# Refining a nanobody against an Lrp/AsnC ligand-binding domain

A helix bearing several glutamates, a short loop and a neighbouring strand make an awkward binding site. Acidic and basic side chains lie close together, hydrophobic surface is patchy, and backbone groups stripped of water need new hydrogen-bond partners. This is the problem posed by an AsnC/Lrp ligand-binding domain protein from an unclassified Nitrososphaerota archaeon.

Target sequence: MPTAFVLIKCEEGEEPRIMRKLAGTDWVREVKPTVGHYDLLTKVASPSVEQLNEVIEEIHGHDKVRSTQVLLKMNEITEAA

Starting nanobody: EVQLLESGGGLVQAGDSLRLSCAASGRTSSIYLSGWFRQAPGKEREFVAAISRIGRYTYYADSVKGRFTISRDNAKNTVYLQMNSLKPEDTAIYYCAASEIYDRDGISDPDAYNYWGQGTQVTVSS

Here is the predicted structure of the unmutated complex.
Amino acid sequence: MPTAFVLIKCEEGEEPRIMRKLAGTDWVREVKPTVGHYDLLTKVASPSVEQLNEVIEEIHGHDKVRSTQVLLKMNEITEAA
Amino acid sequence: EVQLLESGGGLVQAGDSLRLSCAASGRTSSIYLSGWFRQAPGKEREFVAAISRIGRYTYYADSVKGRFTISRDNAKNTVYLQMNSLKPEDTAIYYCAASEIYDRDGISDPDAYNYWGQGTQVTVSS
């Protein structure tokens, strides 16, 4: 099952709201706070790479999300040519 | 590494249309934002347009809104810039750029982009 970890930078103070929205989002498996530059770490896992990319795009489209960085797990994800 | 190759530039007259293409190769699965910048002689590199990985979000410089359209074909790993109603002030080298990070505050900042093509010349005569 294609899987990715997404680091999320939020507007200050919006982290709890974003965590609740992500918990209701398809294919989002976990959301937790982080330390350092990014505010949240989320695990997403979906039946296909296409669905994986769709949920990642939905995450960075939230109005209080400032940036995202995707960390891909190669065990279940093949690198695209 | 990601390699970007622009094509479709040329010499046209004011009012004409032109479509630029940017073909991506290599580790294209790492790209989450793609865009176009341009640089006219004696000027700084200027943002033109950007598109998210699956194409859901698009961004345009005010100077090109309504005339230029960015799009992409993910099966071909290619980003397009359709340029309509071209003006002499659109004359520039057009660069394709890509980023591994989606940064809403850095859309128009060349420093936010990791990969660059070599550019394609667009010349619009009056």

All structures and binding outcomes here come from computation, and none from experiment. Residues are numbered sequentially along each chain, without an antibody numbering scheme.

In the starting model, the nanobody's CDR2 loop gathers around Glu57 on the target helix, while CDR3 follows the target strand from Arg66 to Gln69. Tyr32 in CDR1 rests against target Ile56 and Val70. Substitutions always refer to the nanobody, and each variant is compared with the baseline, the best design up to that point.

## Tyr102Phe

Tyr102Phe, in CDR3, ranks higher than the starting design. Both rings lie against target His60, and both residues pair their backbone with target Thr68. Phenylalanine adds a backbone hydrogen bond to His60, while nanobody Gly55 loses one to target Glu57. The hydroxyl had no evident partner, so removing it may spare the cost of desolvating it. This variant becomes the baseline.

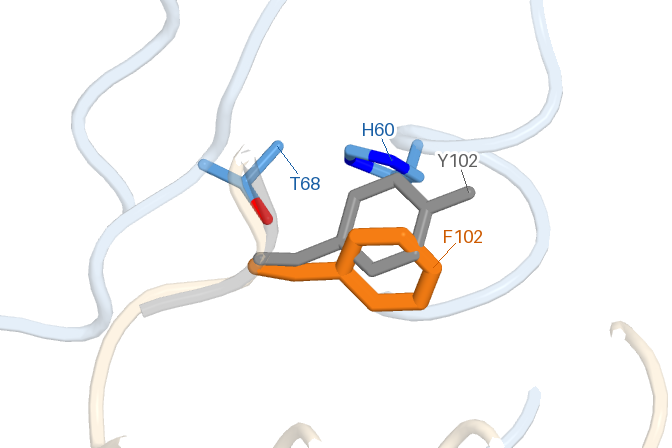
Tyr102Phe beside target His60 and Thr68, with the old side chain gray, the new one orange and target residues blue. Only one of the repeated predictions is pictured each time, with dashes for its possible hydrogen bonds; only those that persist from model to model count as bonds in the text.

## Ile54Leu, Arg104Lys and Ser108Pro

Together, Ile54Leu, Arg104Lys and Ser108Pro rank higher. In CDR2, leucine keeps isoleucine's contacts with target Asn53, Glu54 and Glu57. In CDR3, lysine preserves arginine's hydrogen bonds to the backbone of target His60, His62 and Val65, and now also lies against Val65. These groups sit at the helix's C-terminal end, where exposed carbonyls generally welcome a positive charge. Position 108 has no steady target contact, though proline might stiffen the loop.

Elsewhere, Gly55 regains its hydrogen bond, Phe102 loses its new one, and nanobody Arg53 leaves target Asn53. No single substitution can take the credit, and all three are carried forward.

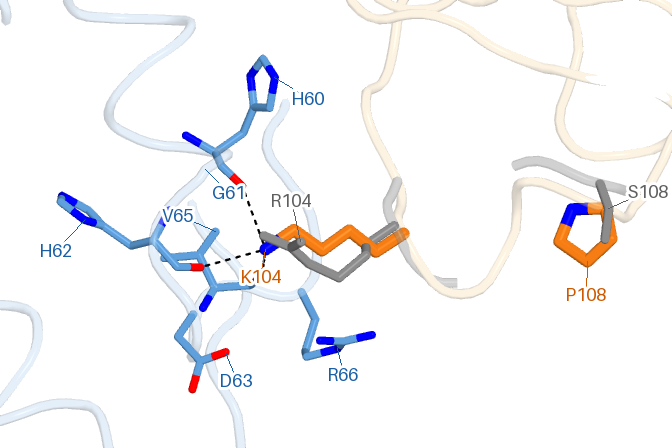
Arg104Lys and Ser108Pro, with the target segment from His60 to Arg66.

## Ser52Gly, Arg56Lys and Asp105Gly

With Ser52Gly, Arg56Lys and Asp105Gly, the design ranks far lower and cannot be placed reliably on the target. In the baseline, Ser52 hydrogen-bonds to target Glu57, Arg56 lies against that glutamate, and Asp105 forms a salt bridge with target Arg66. The glycines remove polar partners from both loops and may also loosen them.

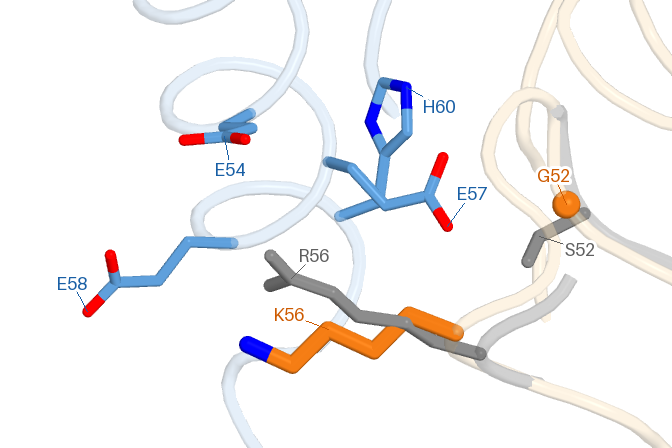
Arg56Lys and Ser52Gly near target Glu54, Glu57, Glu58 and His60.

## Leu54Thr and Lys104Leu

The pairing of Leu54Thr and Lys104Leu ranks far lower, leaving the binding mode uncertain. Threonine offers less hydrophobic surface to the target helix, and leucine's side chain cannot donate the hydrogen bonds that lysine makes at the helix end. Either loss could be responsible.

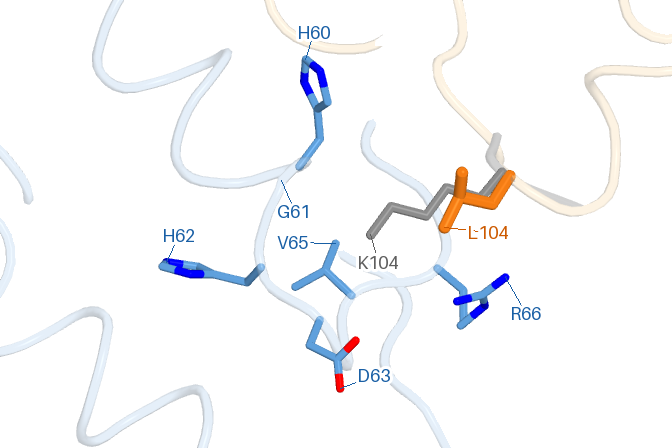
Lys104Leu laid onto the earlier design's pose, with the target segment from His60 to Arg66.

## Tyr32Phe, Arg53Ser and Lys104Leu

Combining Tyr32Phe, Arg53Ser and Lys104Leu gives a variant that ranks far lower, with no dependable model of the complex. Tyr32 hydrogen-bonds to target Lys73 in the baseline, so this hydroxyl appears to have a job. Serine removes a positive charge near Lys73, but any relief evidently fails to compensate. The recurrence of Lys104Leu casts suspicion on it without isolating it.

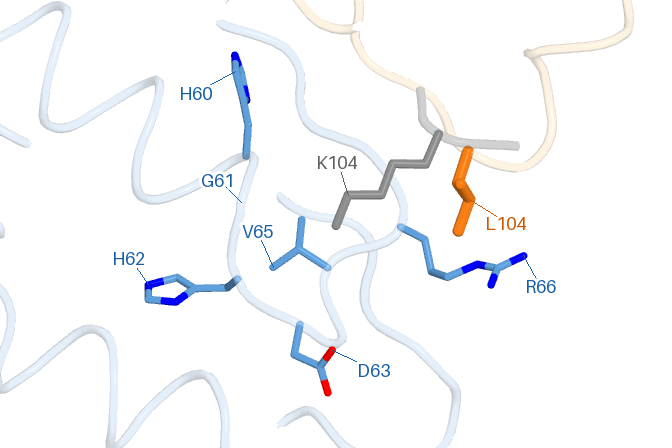
Lys104Leu beside the target segment from His60 to Arg66.

## Arg53Gln, Leu54Asn and Arg56His

Arg53Gln, Leu54Asn and Arg56His, all in CDR2, rank far lower as a set. Each new residue makes a backbone hydrogen bond to target Glu57. Asparagine also hydrogen-bonds to target Glu54, but gives up leucine's snug contact with that residue and target Asn53. Exposed hydrogen bonds compete with water, so they may be poor payment for lost hydrophobic contact.

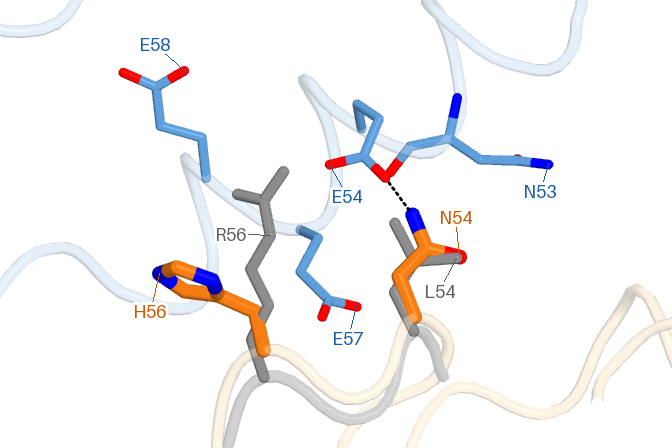
Leu54Asn and Arg56His against target Asn53, Glu54, Glu57 and Glu58.

## Ser29Asn and Phe102Leu

A variant carrying Ser29Asn and Phe102Leu ranks lower. Position 29, in CDR1, keeps its backbone hydrogen bond to target Lys73, and leucine still meets target His60 and Thr68. Nanobody Arg53 returns to target Asn53, while Lys104 slips off target Val65. These shifts explain little, although a flat ring may suit His60 better than a branched chain does.

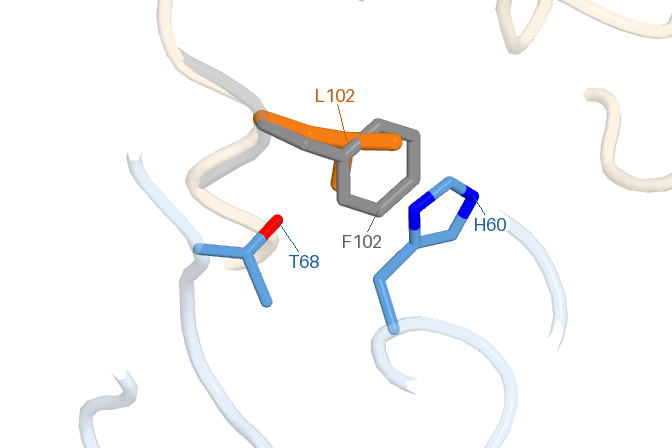
Phe102Leu beside target His60 and Thr68.

## Arg53Tyr and Lys104Tyr

Introducing Arg53Tyr and Lys104Tyr sends the design far lower in rank. Tyr53 gains contact with target Asn53 and a backbone hydrogen bond to target Glu57, and Tyr32 reaches target His60. Tyr104 keeps the backbone pairing with target Arg66 but loses the hydrogen bonds to the backbone of His60, His62 and Val65. That loss is the likelier cause, since a phenol cannot reproduce lysine's compact, charged tip.

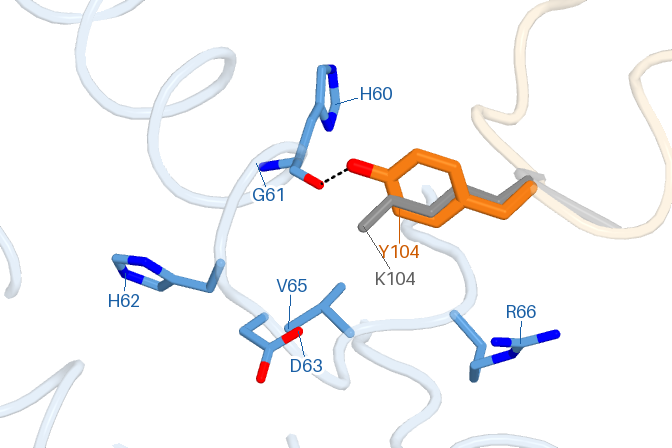
Lys104Tyr beside the target segment from His60 to Arg66.

## Tyr32Phe, Arg53Phe and Leu54Asn

The Tyr32Phe, Arg53Phe and Leu54Asn variant ranks far lower, and its position on the target is unresolved. It removes the hydroxyl that meets target Lys73, exchanges a nearby positive charge for a ring, and puts a polar amide where leucine covered the helix. Tyr32Phe and Leu54Asn have each appeared in another low-ranking set, so this result says little about Phe53 itself.

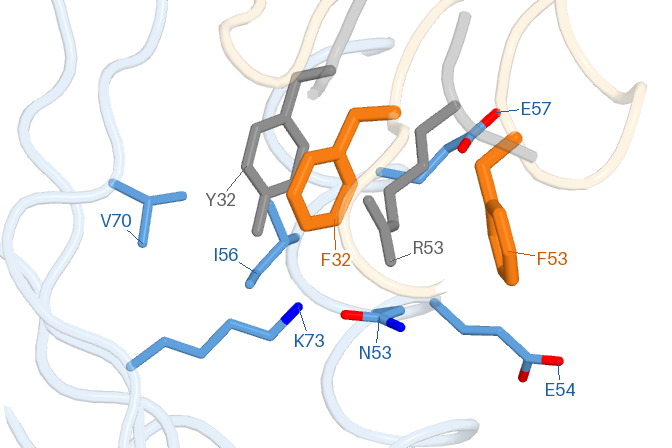
Tyr32Phe and Arg53Phe among target Asn53, Glu54, Ile56, Glu57, Val70 and Lys73.

## Ser29Arg, Leu54Tyr and Phe102Leu

Ser29Arg, Leu54Tyr and Phe102Leu together rank far lower. Arg29 touches target Glu76 in place of the bond to Lys73. Tyr54 hydrogen-bonds to target Asn53 but leaves Glu54, and Leu102 keeps the contacts with target His60 and Thr68. Meanwhile Tyr32 loses target Ile56, Gly55 its bond to target Glu57, and Lys104 its close contact with target Val65. Such scattered losses suggest that the larger residues unseat the nanobody.

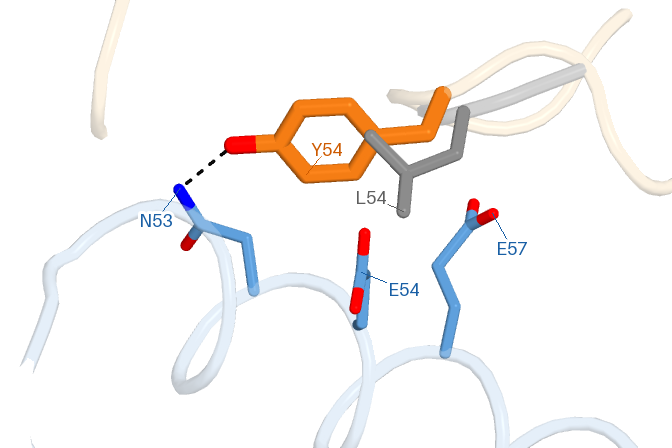
Leu54Tyr against target Asn53, Glu54 and Glu57.

## Ser52Lys, Leu54Ile and Phe102Pro

With Ser52Lys, Leu54Ile and Phe102Pro, the design ranks far lower and yields no trustworthy arrangement. Isoleucine was accommodated in the starting design, which points toward the other substitutions. Lysine may be too long for serine's place beside target Glu57. Proline lacks both a ring suited to stacking on target His60 and a backbone NH, which could disrupt pairing with target Thr68.

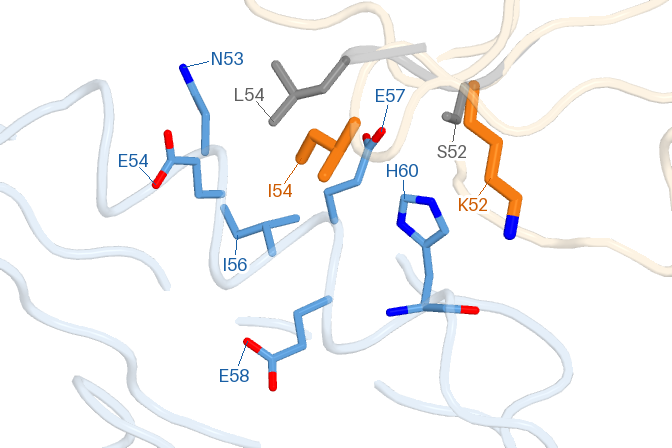
Leu54Ile and Ser52Lys laid onto the earlier design's pose, with target Asn53, Glu54, Ile56, Glu57, Glu58 and His60.

## Phe102Val and Asp103Lys

Phe102Val with Asp103Lys ranks far lower. Valine still meets target His60 and Thr68, lysine still touches target Ser67, and nanobody Tyr59 and Lys104 even gain contacts with His60. The contacts therefore do not explain the drop. Valine's smaller surface or the charge reversal near target Arg66 might contribute.

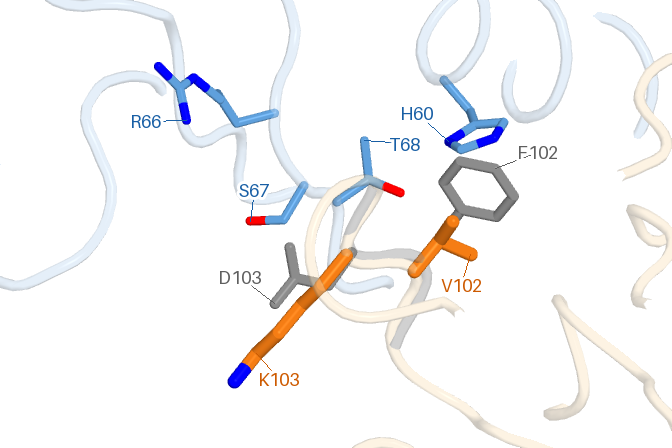
Phe102Val and Asp103Lys with target His60, Arg66, Ser67 and Thr68.

## Arg53Phe and Arg56Tyr

Arg53Phe and Arg56Tyr produce a variant that ranks higher. Where arginine sat near the like charge of target Lys73, phenylalanine spreads across target Asn53, Ile56, Glu57 and His60. Tyr56 keeps the contacts with Glu57, and both rests against and hydrogen-bonds to target Glu54. Nanobody Tyr32 also reaches His60, and nanobody Tyr57 bonds to the backbone of Glu57.

Although the helix is acidic, covering it with rings appears to serve better than facing it with these arginines. The individual contributions are not separated, and both substitutions enter the baseline.

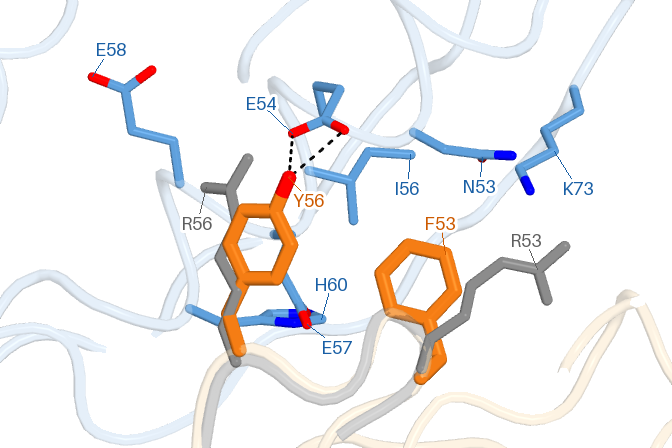
Arg53Phe and Arg56Tyr with target Asn53, Glu54, Ile56, Glu57, Glu58, His60 and Lys73.

## Ser52Trp

On its own, Ser52Trp ranks far lower, and the complex can no longer be modelled with confidence. Serine's hydroxyl bond to target Glu57 is removed, and an indole probably cannot fit in its place. Glycine and lysine here also belonged to low-ranking variants, consistent with a need for both small size and a hydrogen-bond donor.

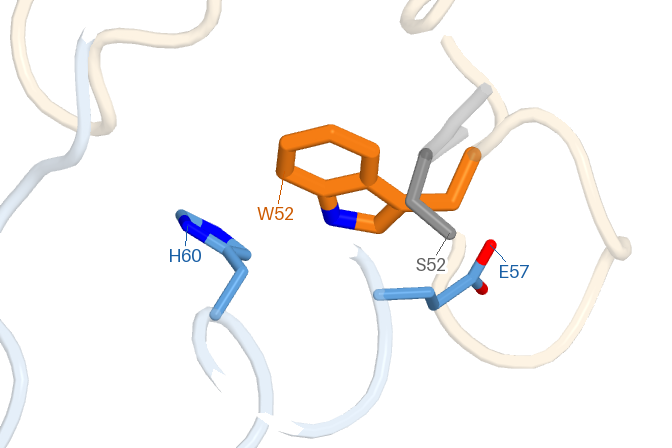
Ser52Trp beside target Glu57 and His60.

## Asp105Tyr

The single substitution Asp105Tyr ranks lower. Tyrosine lies against target Arg66 and hydrogen-bonds to target Glu11, but the salt bridge is gone, as is nanobody Tyr57's bond to the target backbone. The new contacts apparently do not repay the lost charge pairing.

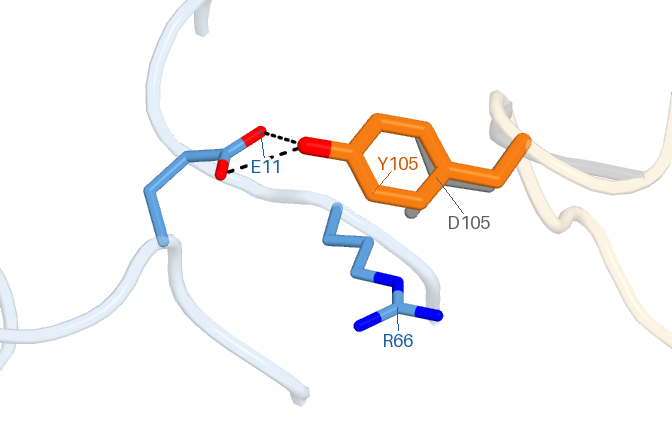
Asp105Tyr with target Glu11 and Arg66.

## Ser29Phe and Asp105Ile

Ser29Phe and Asp105Ile leave the design ranking far lower. Position 29 only grazes target Lys73, before and after. Isoleucine touches target Arg66 with neither a salt bridge nor a substitute hydrogen bond, and Tyr57's bond to the target backbone again disappears. This may explain a steeper fall than with tyrosine, though Phe29 could share the blame.

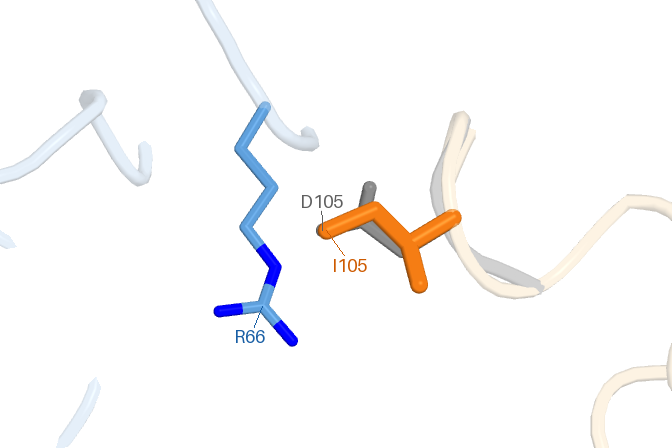
Asp105Ile beside target Arg66.

## The resulting design

The best design carries Arg53Phe, Ile54Leu, Arg56Tyr, Tyr102Phe, Arg104Lys and Ser108Pro. It ranks far higher than the starting nanobody, and its interface is predicted with confidence.

Final sequence: EVQLLESGGGLVQAGDSLRLSCAASGRTSSIYLSGWFRQAPGKEREFVAAISFLGYYTYYADSVKGRFTISRDNAKNTVYLQMNSLKPEDTAIYYCAASEIFDKDGIPDPDAYNYWGQGTQVTVSS

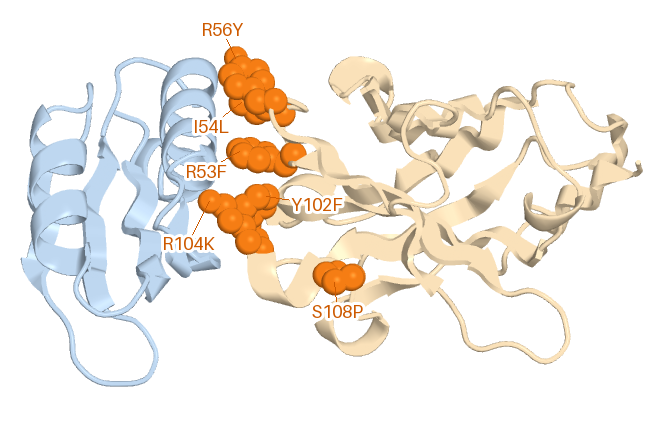
The final complex, with the target pale blue, the nanobody pale orange and side chains that differ from the start as orange spheres.

## What this target wants from a binder

Along the target helix, the predictions favor a CDR2 that holds Glu57 through backbone hydrogen bonds and a small hydroxyl at nanobody position 52. Around this anchor they favor phenylalanine at 53, an aliphatic residue such as leucine at 54, and tyrosine at 56. Nanobody Tyr32 and Tyr57 complete the cover, with Tyr32 also bonding to target Lys73.

In CDR3, they favor phenylalanine at 102 against target His60, with its backbone free to pair with target Thr68. Position 104 suits lysine or arginine, which can reach the backbone at the helix end, and 105 suits an aspartate facing target Arg66.

The predictions argue most directly against bulk at 52 and against giving up the salt bridge at 105. Evidence from combined substitutions also discourages polar residues at 54, non-aromatic residues at 102, a positive charge at 103 and uncharged residues at 104.